# Reading the interface between a minibinder and a DUF1344 protein

The starting design was a 66-residue minibinder of three helices, two of which lay against the strands and loops of its target, a DUF1344 domain-containing protein from Hyphomicrobiales. Every structure and binding outcome described here was computed rather than measured.

Target sequence: MKRLILSVLASLTMAAGAQAATLINKGEAAVTVVVTEDGQKNEVTAGAAETVQFCVAGCFVTLPNGERQALTGTETVEISGDSVLIR

Starting design: SEDEVEEFILKHIKAVPDIVPKEKLQKMTNEMYDIAKEIFEKNNGEEAEKIFEEVFAEKVEKYLKS

The two are predicted to dock like this:
Amino acid sequence: MKRLILSVLASLTMAAGAQAATLINKGEAAVTVVVTEDGQKNEVTAGAAETVQFCVAGCFVTLPNGERQALTGTETVEISGDSVLIR
Amino acid sequence: SEDEVEEFILKHIKAVPDIVPKEKLQKMTNEMYDIAKEIFEKNNGEEAEKIFEEVFAEKVEKYLKS
């Protein structure tokens, strides 16, 4: 019973993650983006050369350059110093 | 209130057809944030939604043509 519950939870997370946006920090300094998801505002931090998943069901994000974007969960956000590319 | 505006914009951006290039969609979204904030500050919820949807539709059409 406990093992079945854990497996279901992990499976649900992986399936939901198929729609997640990806934050790629190609710089050497940690970057933080402000993310509004489900009516809650949070900070997502990617360390140097780190890749982080976020925005599973879609979100509104404020990028380090001040740009505001609505993501649907299919995007890749690349940050390199002061440059931001969303593809 | 800002969280509500952001979620409303997100809902409408998700509905934009894939034929709009992502670069144009990104520019449109940034423009719509300031516009939506003003609309929702000056109008009640139902009327603000109508105004936002009219402005949003105009921008989608504009970016599809350019």

Helix 1 ran from target Lys41 and Thr36 across Phe60 toward Ala70, while helix 2 followed the target strand bearing Arg68 and Gln69. Each new design was built on and compared with the best so far, called the reference. Its substitutions were carried forward only if it became the new reference.

## The two contact helices

The first design changed isoleucine 9 to glutamine, lysine 14 to arginine, lysine 22 to phenylalanine and tyrosine 33 to leucine. Ile9 and Tyr33 had rested on target Phe60, with Tyr33 also meeting target Arg68. Lys14 had reached target Ala57 and Thr72, while Lys22 had only grazed the surface. The modeled complex suggested looser binding than the reference, and no reliable placement emerged. Disturbing the cover over target Phe60 may have contributed, though no substitution was tested alone.

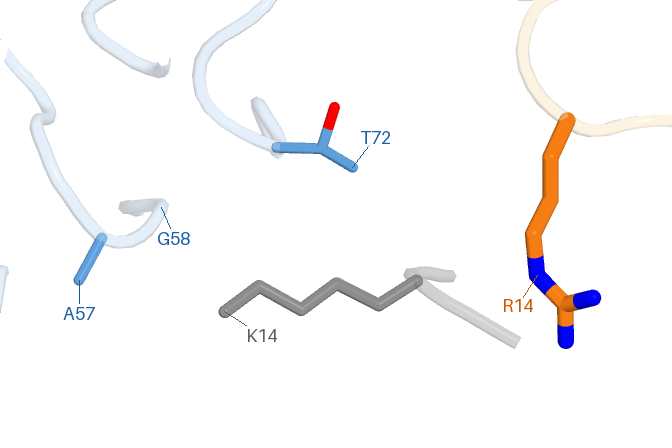
Lysine 14 (gray) to arginine (orange), laid onto the earlier pose, with target Ala57, Gly58 and Thr72 in blue. Only one of the repeated predictions is pictured each time, with dashes for its possible hydrogen bonds; only those that persist from model to model count as bonds in the text.

The next design changed lysine 22 to arginine, glutamine 26 to threonine and glutamate 38 to glycine, all in helix 2. Lys22 had brushed target Thr74, Glu75 and Arg87, Gln26 had engaged target Gln69 and Ile86, and Glu38 had no lasting contact. The binder was predicted to grip more tightly and became the reference. Arg22 formed a salt bridge with target Glu75, hydrogen-bonded to the backbone of target Ala70 and lay against target Ile86. Thr26 touched target Glu67 and hydrogen-bonded to target Gln69. The shorter threonine plausibly left room for arginine, which can serve several polar partners at once.

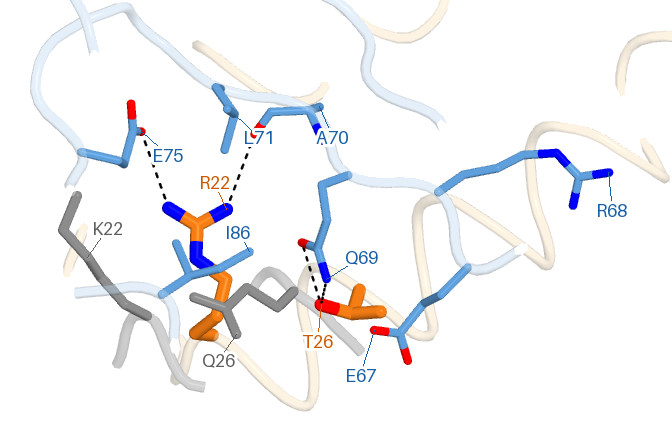
Glutamine 26 to threonine and lysine 22 to arginine, with target Gln69, Ala70, Glu75 and Ile86.

## The start of helix 1

Aspartate 3 to valine replaced a residue that had formed a salt bridge with target Lys41. Its predicted binding was judged better, and it became the reference. Val3 nestled against target Thr36, Gly39 and Lys41, and binder Asp34 gained a salt bridge with target Arg68. Nonpolar packing was perhaps worth more here than another charge pair with that lysine.

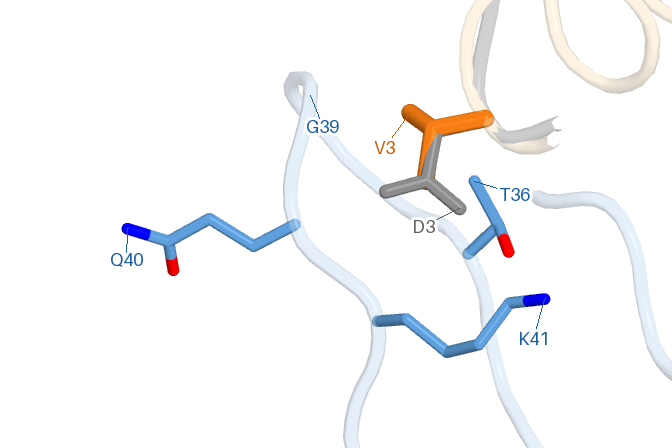
Aspartate 3 to valine, with target Thr36, Gly39 and Lys41.

One turn along came glutamate 6 to tyrosine. Glu6 had hydrogen-bonded to target Thr36, leaned on target Phe60 and paired with target Lys41. The model expected binding to fall sharply, and it could not place the binder with confidence. A bulky, neutral ring probably could not reproduce glutamate's combination of fit and charge.

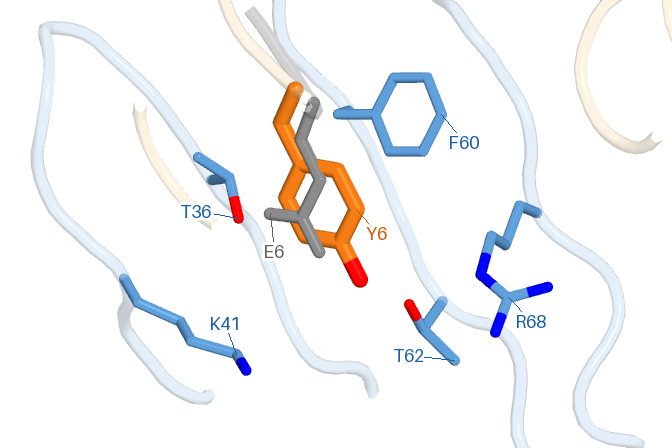
Glutamate 6 to tyrosine, with target Thr36, Lys41 and Phe60.

## Around target Phe60 and Ala70

Leucine 10 to asparagine was paired with threonine 26 to histidine. Leu10 had sat on target Cys59 and Ala70, and Thr26 on target Glu67 and Gln69. The pair made for a much worse predicted binder. Asn10 kept its neighbors and added a hydrogen bond to the backbone of target Cys59, while His26 still bonded to target Gln69. However, binder Glu7 and Arg22 lost their bonds to the target backbone at Asp38 and Ala70, respectively. A polar amide may have suited leucine's nonpolar site poorly, or histidine may have crowded Arg22.

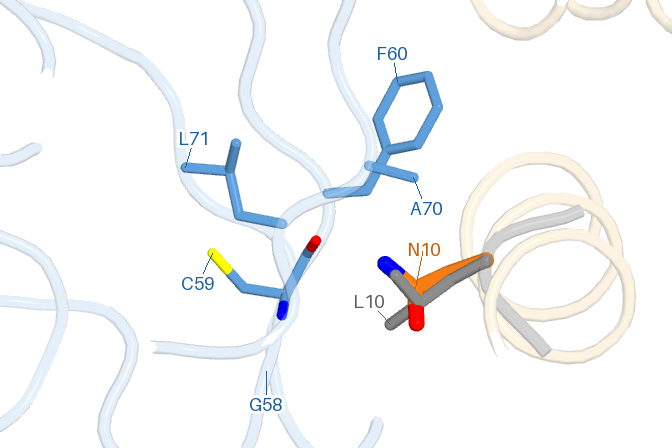
Leucine 10 to asparagine, with target Cys59, Phe60 and Ala70.

Another design combined isoleucine 9 to valine, aspartate 18 to glycine, glycine 38 to alanine and lysine 62 to glutamate. Only Ile9 had steadily touched the target, at Phe60. The modeled complex pointed to far looser binding. Val9 preserved that contact, but Arg22 lost its bond to target Ala70 and Thr26 left target Glu67. The contacts at the substituted positions did not explain so large a drop.

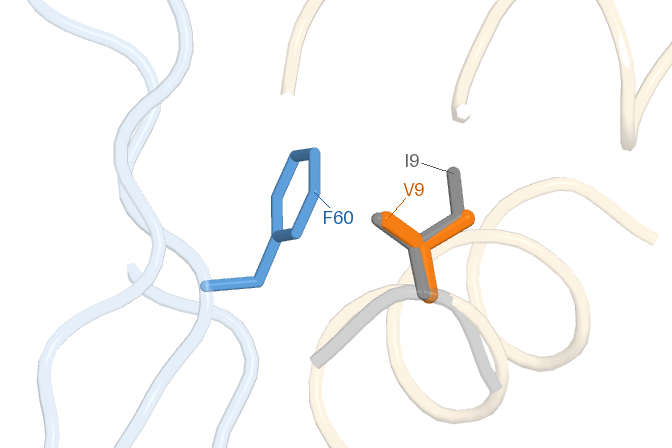
Isoleucine 9 to valine, with target Phe60.

Helix 2 then received glutamate 23 to serine, threonine 26 to glutamine, lysine 37 to alanine and lysine 42 to glutamate. Of these, only Thr26 had regular partners, target Glu67 and Gln69. The binder was expected to hold much more loosely than the reference. Gln26 still reached both partners, but Arg22 again lost its bond to target Ala70, and Asn30 stopped packing against target Arg68. The longer side chain at 26 possibly interfered with Arg22.

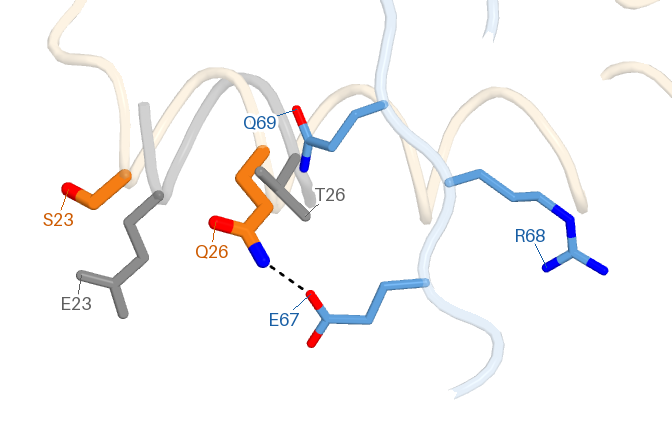
Threonine 26 to glutamine and glutamate 23 to serine, with target Glu67, Arg68 and Gln69.

Isoleucine 9 to methionine, leucine 10 to methionine and tyrosine 33 to proline altered residues that together had covered target Cys59, Phe60, Arg68 and Ala70. Computed binding was judged far worse, with no dependable arrangement of the complex. Proline was a reasonable suspect, since it removes the aromatic ring and interrupts a helix's hydrogen bonding, but the methionines could also have mattered.

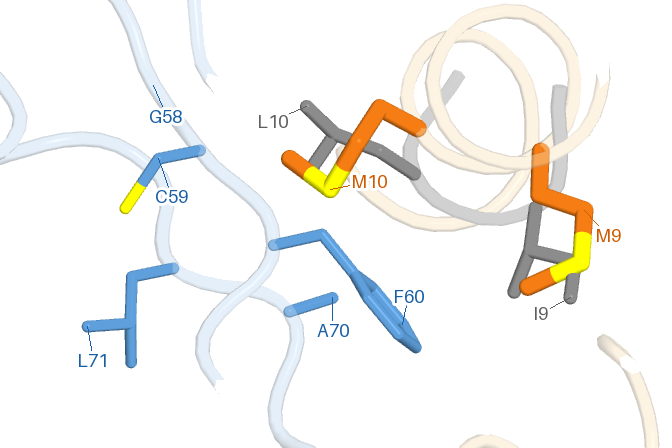
Leucine 10 and isoleucine 9 each to methionine, with target Cys59, Phe60 and Ala70.

Next came glutamate 2 to arginine, glutamate 6 to lysine and leucine 10 to aspartate. Both glutamates had formed salt bridges with target Lys41, and Leu10 had covered target Cys59 and Ala70. The model expected a steep fall in binding and left the binder's position uncertain. Likely causes were positive charges facing target Lys41 and an acid in a nonpolar site.

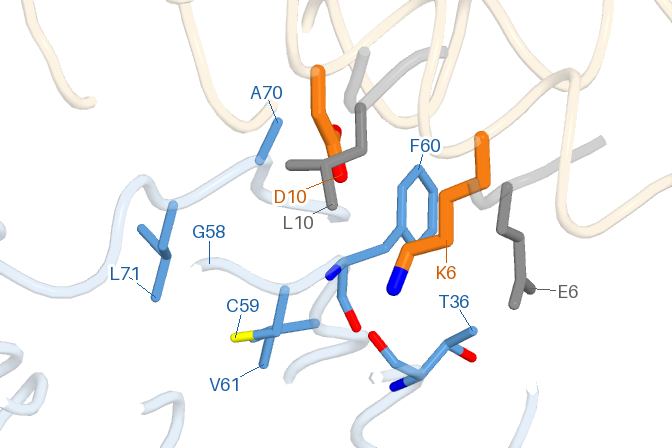
Glutamate 6 to lysine and leucine 10 to aspartate, laid onto the earlier pose, with target Thr36, Cys59, Phe60 and Ala70.

## Along helix 1 and its neighbors

Isoleucine 13 to methionine accompanied proline 17 to alanine, aspartate 18 to serine and proline 21 to serine. Ile13 had rested on target Ala70, while the others had no persistent contacts. Together they made for a better predicted binder, which became the reference. Met13 stayed on target Ala70, Ala17 skimmed target Thr72, and Val3 lost touch with target Thr36. These contacts offered little explanation, although removing a proline from helix 1 may have helped the fold.

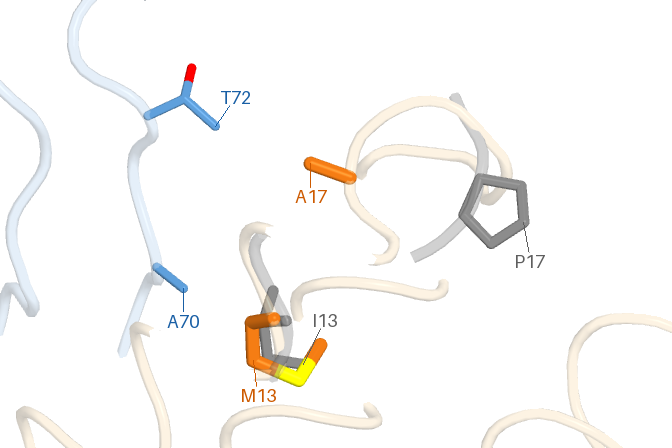
Isoleucine 13 to methionine and proline 17 to alanine, with target Ala70 and Thr72.

Lysine 14 to leucine replaced a residue that had hydrogen-bonded to the backbone of target Ala57. The modeled complex suggested essentially unchanged binding, so the reference stood. Leu14 lay against target Thr72, and Leu10 gained contact with target Phe60. The new packing apparently offset the lost hydrogen bond.

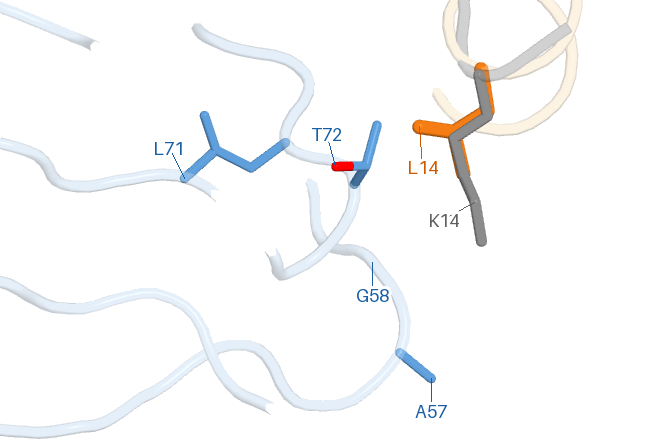
Lysine 14 to leucine, with target Ala57 and Thr72.

Valine 3 to threonine, glutamate 6 to aspartate, glutamate 7 to arginine and leucine 10 to valine followed. Val3 had touched target Gly39 and Lys41, and Glu6 target Thr36, Lys41 and Phe60. Glu7 had bonded to the target backbone at Asp38 and Gly39, and Leu10 had met target Cys59 and Ala70. The predicted grip was far looser than the reference's. Thr3 still packed, but Asp6 lacked the salt bridge, Arg7 merely grazed target Gly39, and Val10 lost target Ala70 while meeting target Gly58 and Phe60. Shorter reach at 6 and 10 and the lost bonds at 7 could each have contributed.

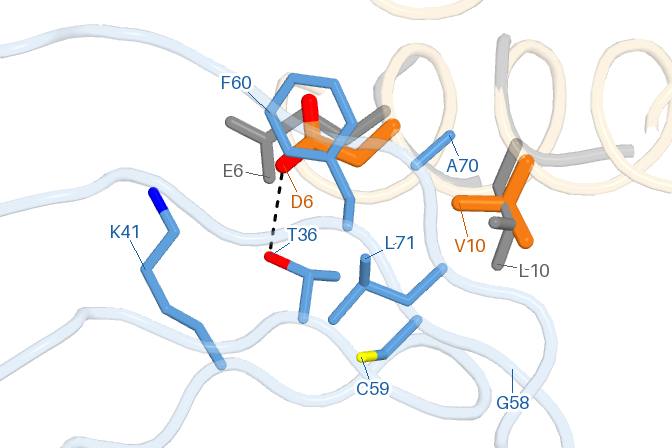
Leucine 10 to valine and glutamate 6 to aspartate, with target Thr36, Lys41, Phe60 and Ala70.

A further design changed glutamate 7 to aspartate, isoleucine 9 to asparagine, threonine 26 to serine and tyrosine 33 to threonine. Glu7 had held the target's Asp38–Gly39 loop, Thr26 had met target Glu67 and Gln69, and Ile9 and Tyr33 had shared target Phe60. Its modeled binding was rated much worse. Asp7 bonded only to target Gly39, Ser26 only to target Gln69, and Asn9 scarcely reached target Phe60. Thr33 retained its partners, but binder Lys37 came close to the similarly charged target Arg68. Several small losses probably added up.

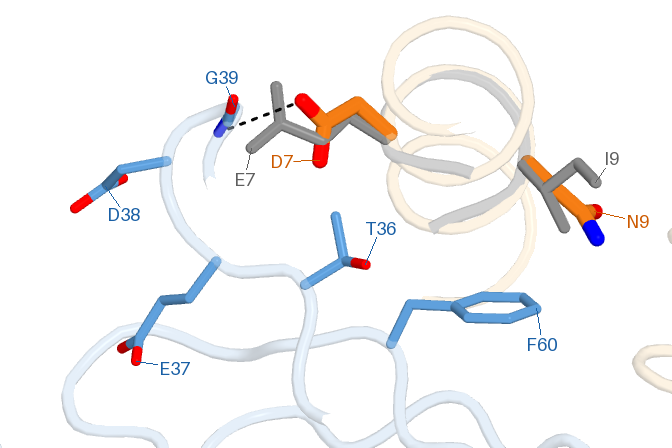
Glutamate 7 to aspartate and isoleucine 9 to asparagine, with target Asp38, Gly39 and Phe60.

Isoleucine 9 to threonine came with methionine 13 to histidine, alanine 17 to glutamate and arginine 22 to glutamine. The first three had lain by target Phe60, Ala70 and Thr72, respectively, and Arg22 had engaged target Gln69, Ala70, Glu75 and Ile86. Binding was expected to drop greatly, and no trustworthy pose resulted. Glutamine could not supply arginine's salt bridge, and the more polar residues at 9 and 13 may have compounded that loss.

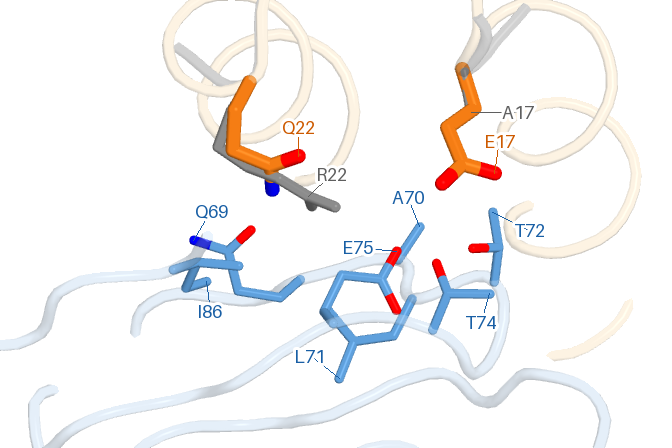
Arginine 22 to glutamine and alanine 17 to glutamate, laid onto the earlier pose, with target Ala70, Thr72, Glu75 and Ile86.

## The contact face and its supporting scaffold

Phenylalanine 8 to leucine, lysine 14 to leucine, lysine 27 to arginine and glutamate 61 to arginine spanned all three helices. Only Lys14 had a consistent partner, the backbone of target Ala57. The combination made for a better binder in the prediction and became the reference. Leu14 again met target Thr72, while the others made no lasting contact. Because Leu14 alone had been neutral, the gain presumably involved the other substitutions, in a way the contacts did not reveal.

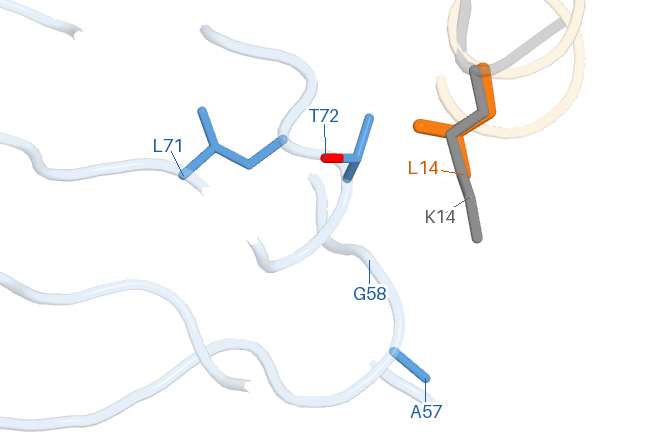
Lysine 14 to leucine, with target Ala57, Gly58, Leu71 and Thr72.

The next design made valine 3 to alanine, methionine 13 to isoleucine, threonine 26 to glutamine and glycine 38 to lysine substitutions. Val3 had touched target Gly39, Met13 target Ala70, and Thr26 target Glu67 and Gln69, while Gly38 had no regular partner. The modeled complex indicated much weaker binding. Ala3 made only glancing contact, Ile13 kept target Ala70, and Gln26 kept only packing against target Gln69. Arg22 lost its hydrogen bonds to target Gln69 and Ala70, again suggesting interference from a larger residue at 26.

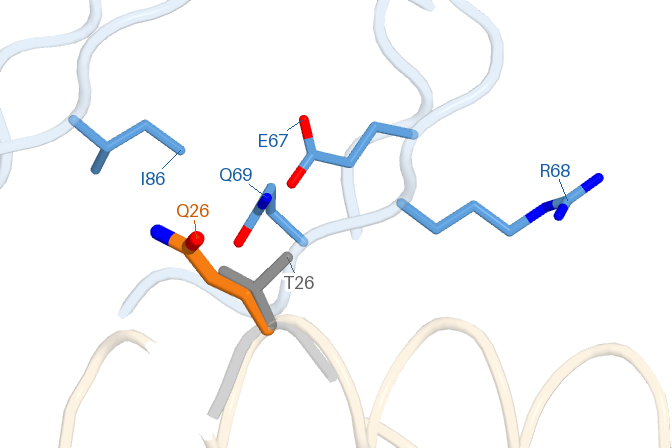
Threonine 26 to glutamine, with target Glu67, Gln69 and Ile86.

Glutamate 6 to alanine was combined with leucine 25 to lysine, asparagine 30 to aspartate and tyrosine 33 to arginine. Glu6 had linked target Thr36, Lys41 and Phe60, and Leu25 had brushed target Ala70. Asn30 had bonded to the backbone of target Arg68, and Tyr33 had rested on target Phe60 and Arg68. The binder was predicted to grip far more loosely, with no convincing placement. Losing Glu6's polar contacts and putting a positive charge beside target Arg68 were both plausible causes.

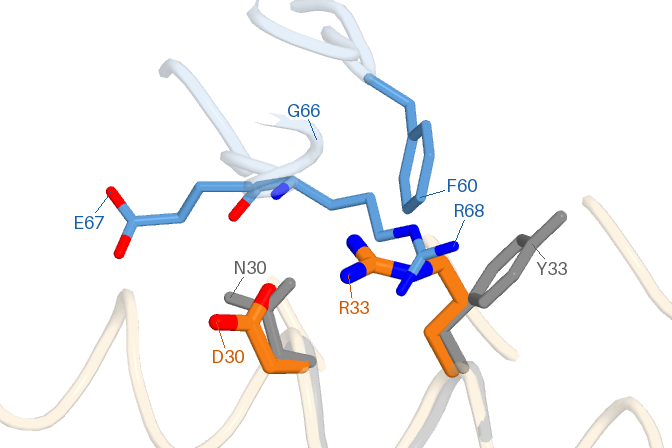
Tyrosine 33 to arginine and asparagine 30 to aspartate, laid onto the earlier pose, with target Phe60 and Arg68.

Valine 20 to phenylalanine, in the loop after helix 1, was paired with lysine 65 to asparagine in helix 3. Neither original residue had held a stable target contact. Predicted binding was judged better, and this design became the reference. Neither new residue engaged the target, but Leu10 added contact with target Gly58. The effect may have been indirect, and the contacts did not establish its cause.

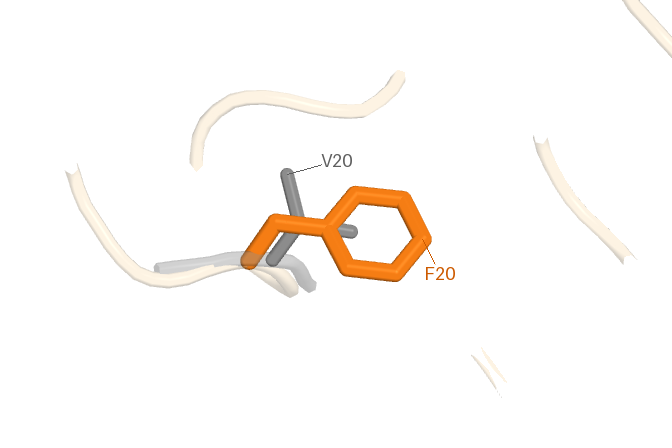
Valine 20 to phenylalanine, with no target residue near enough to draw.

## The interface as a whole

That design was the best overall. Its modeled interface was confident, and its predicted binding was far better than the starting design's.

Final design: SEVEVEELILKHMLAVASIFSREKLTRMTNEMYDIAKGIFEKNNGEEAEKIFEEVFAEKVRKYLNS

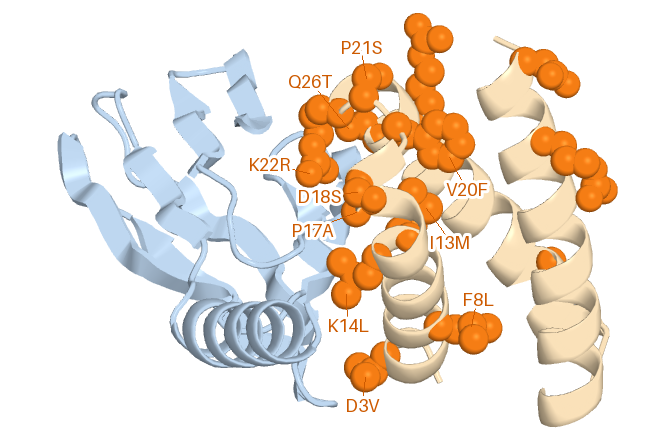
The final complex, with the target pale blue, the binder pale orange and side chains that differ from the start as orange spheres.

The predictions favored a nonpolar center, with binder Ile9 and Tyr33 on target Phe60 and binder Leu10 and Met13 on target Ala70. On one side they favored a compact hydrophobic residue at 3 among long acidic side chains, with Glu2 and Glu6 paired to target Lys41 and Glu7 holding the target backbone at Asp38 and Gly39. Position 14 accepted either lysine or leucine.

On helix 2, the favored arrangement had arginine at 22 reaching target Glu75 and the backbone of target Ala70, with a small threonine at 26 beside target Gln69. Binder Asn30 and Asp34 engaged target Arg68 through a backbone hydrogen bond and a salt bridge.

Tyrosine at 6 was disfavored on its own. The other warnings came from combined substitutions and were less certain. The predictions argued against polar residues at 9 and 10, shorter acids at 6 and 7, positive charges facing target Lys41 or Arg68, proline at 33, and larger residues at 26 that might pull Arg22 away from the target backbone.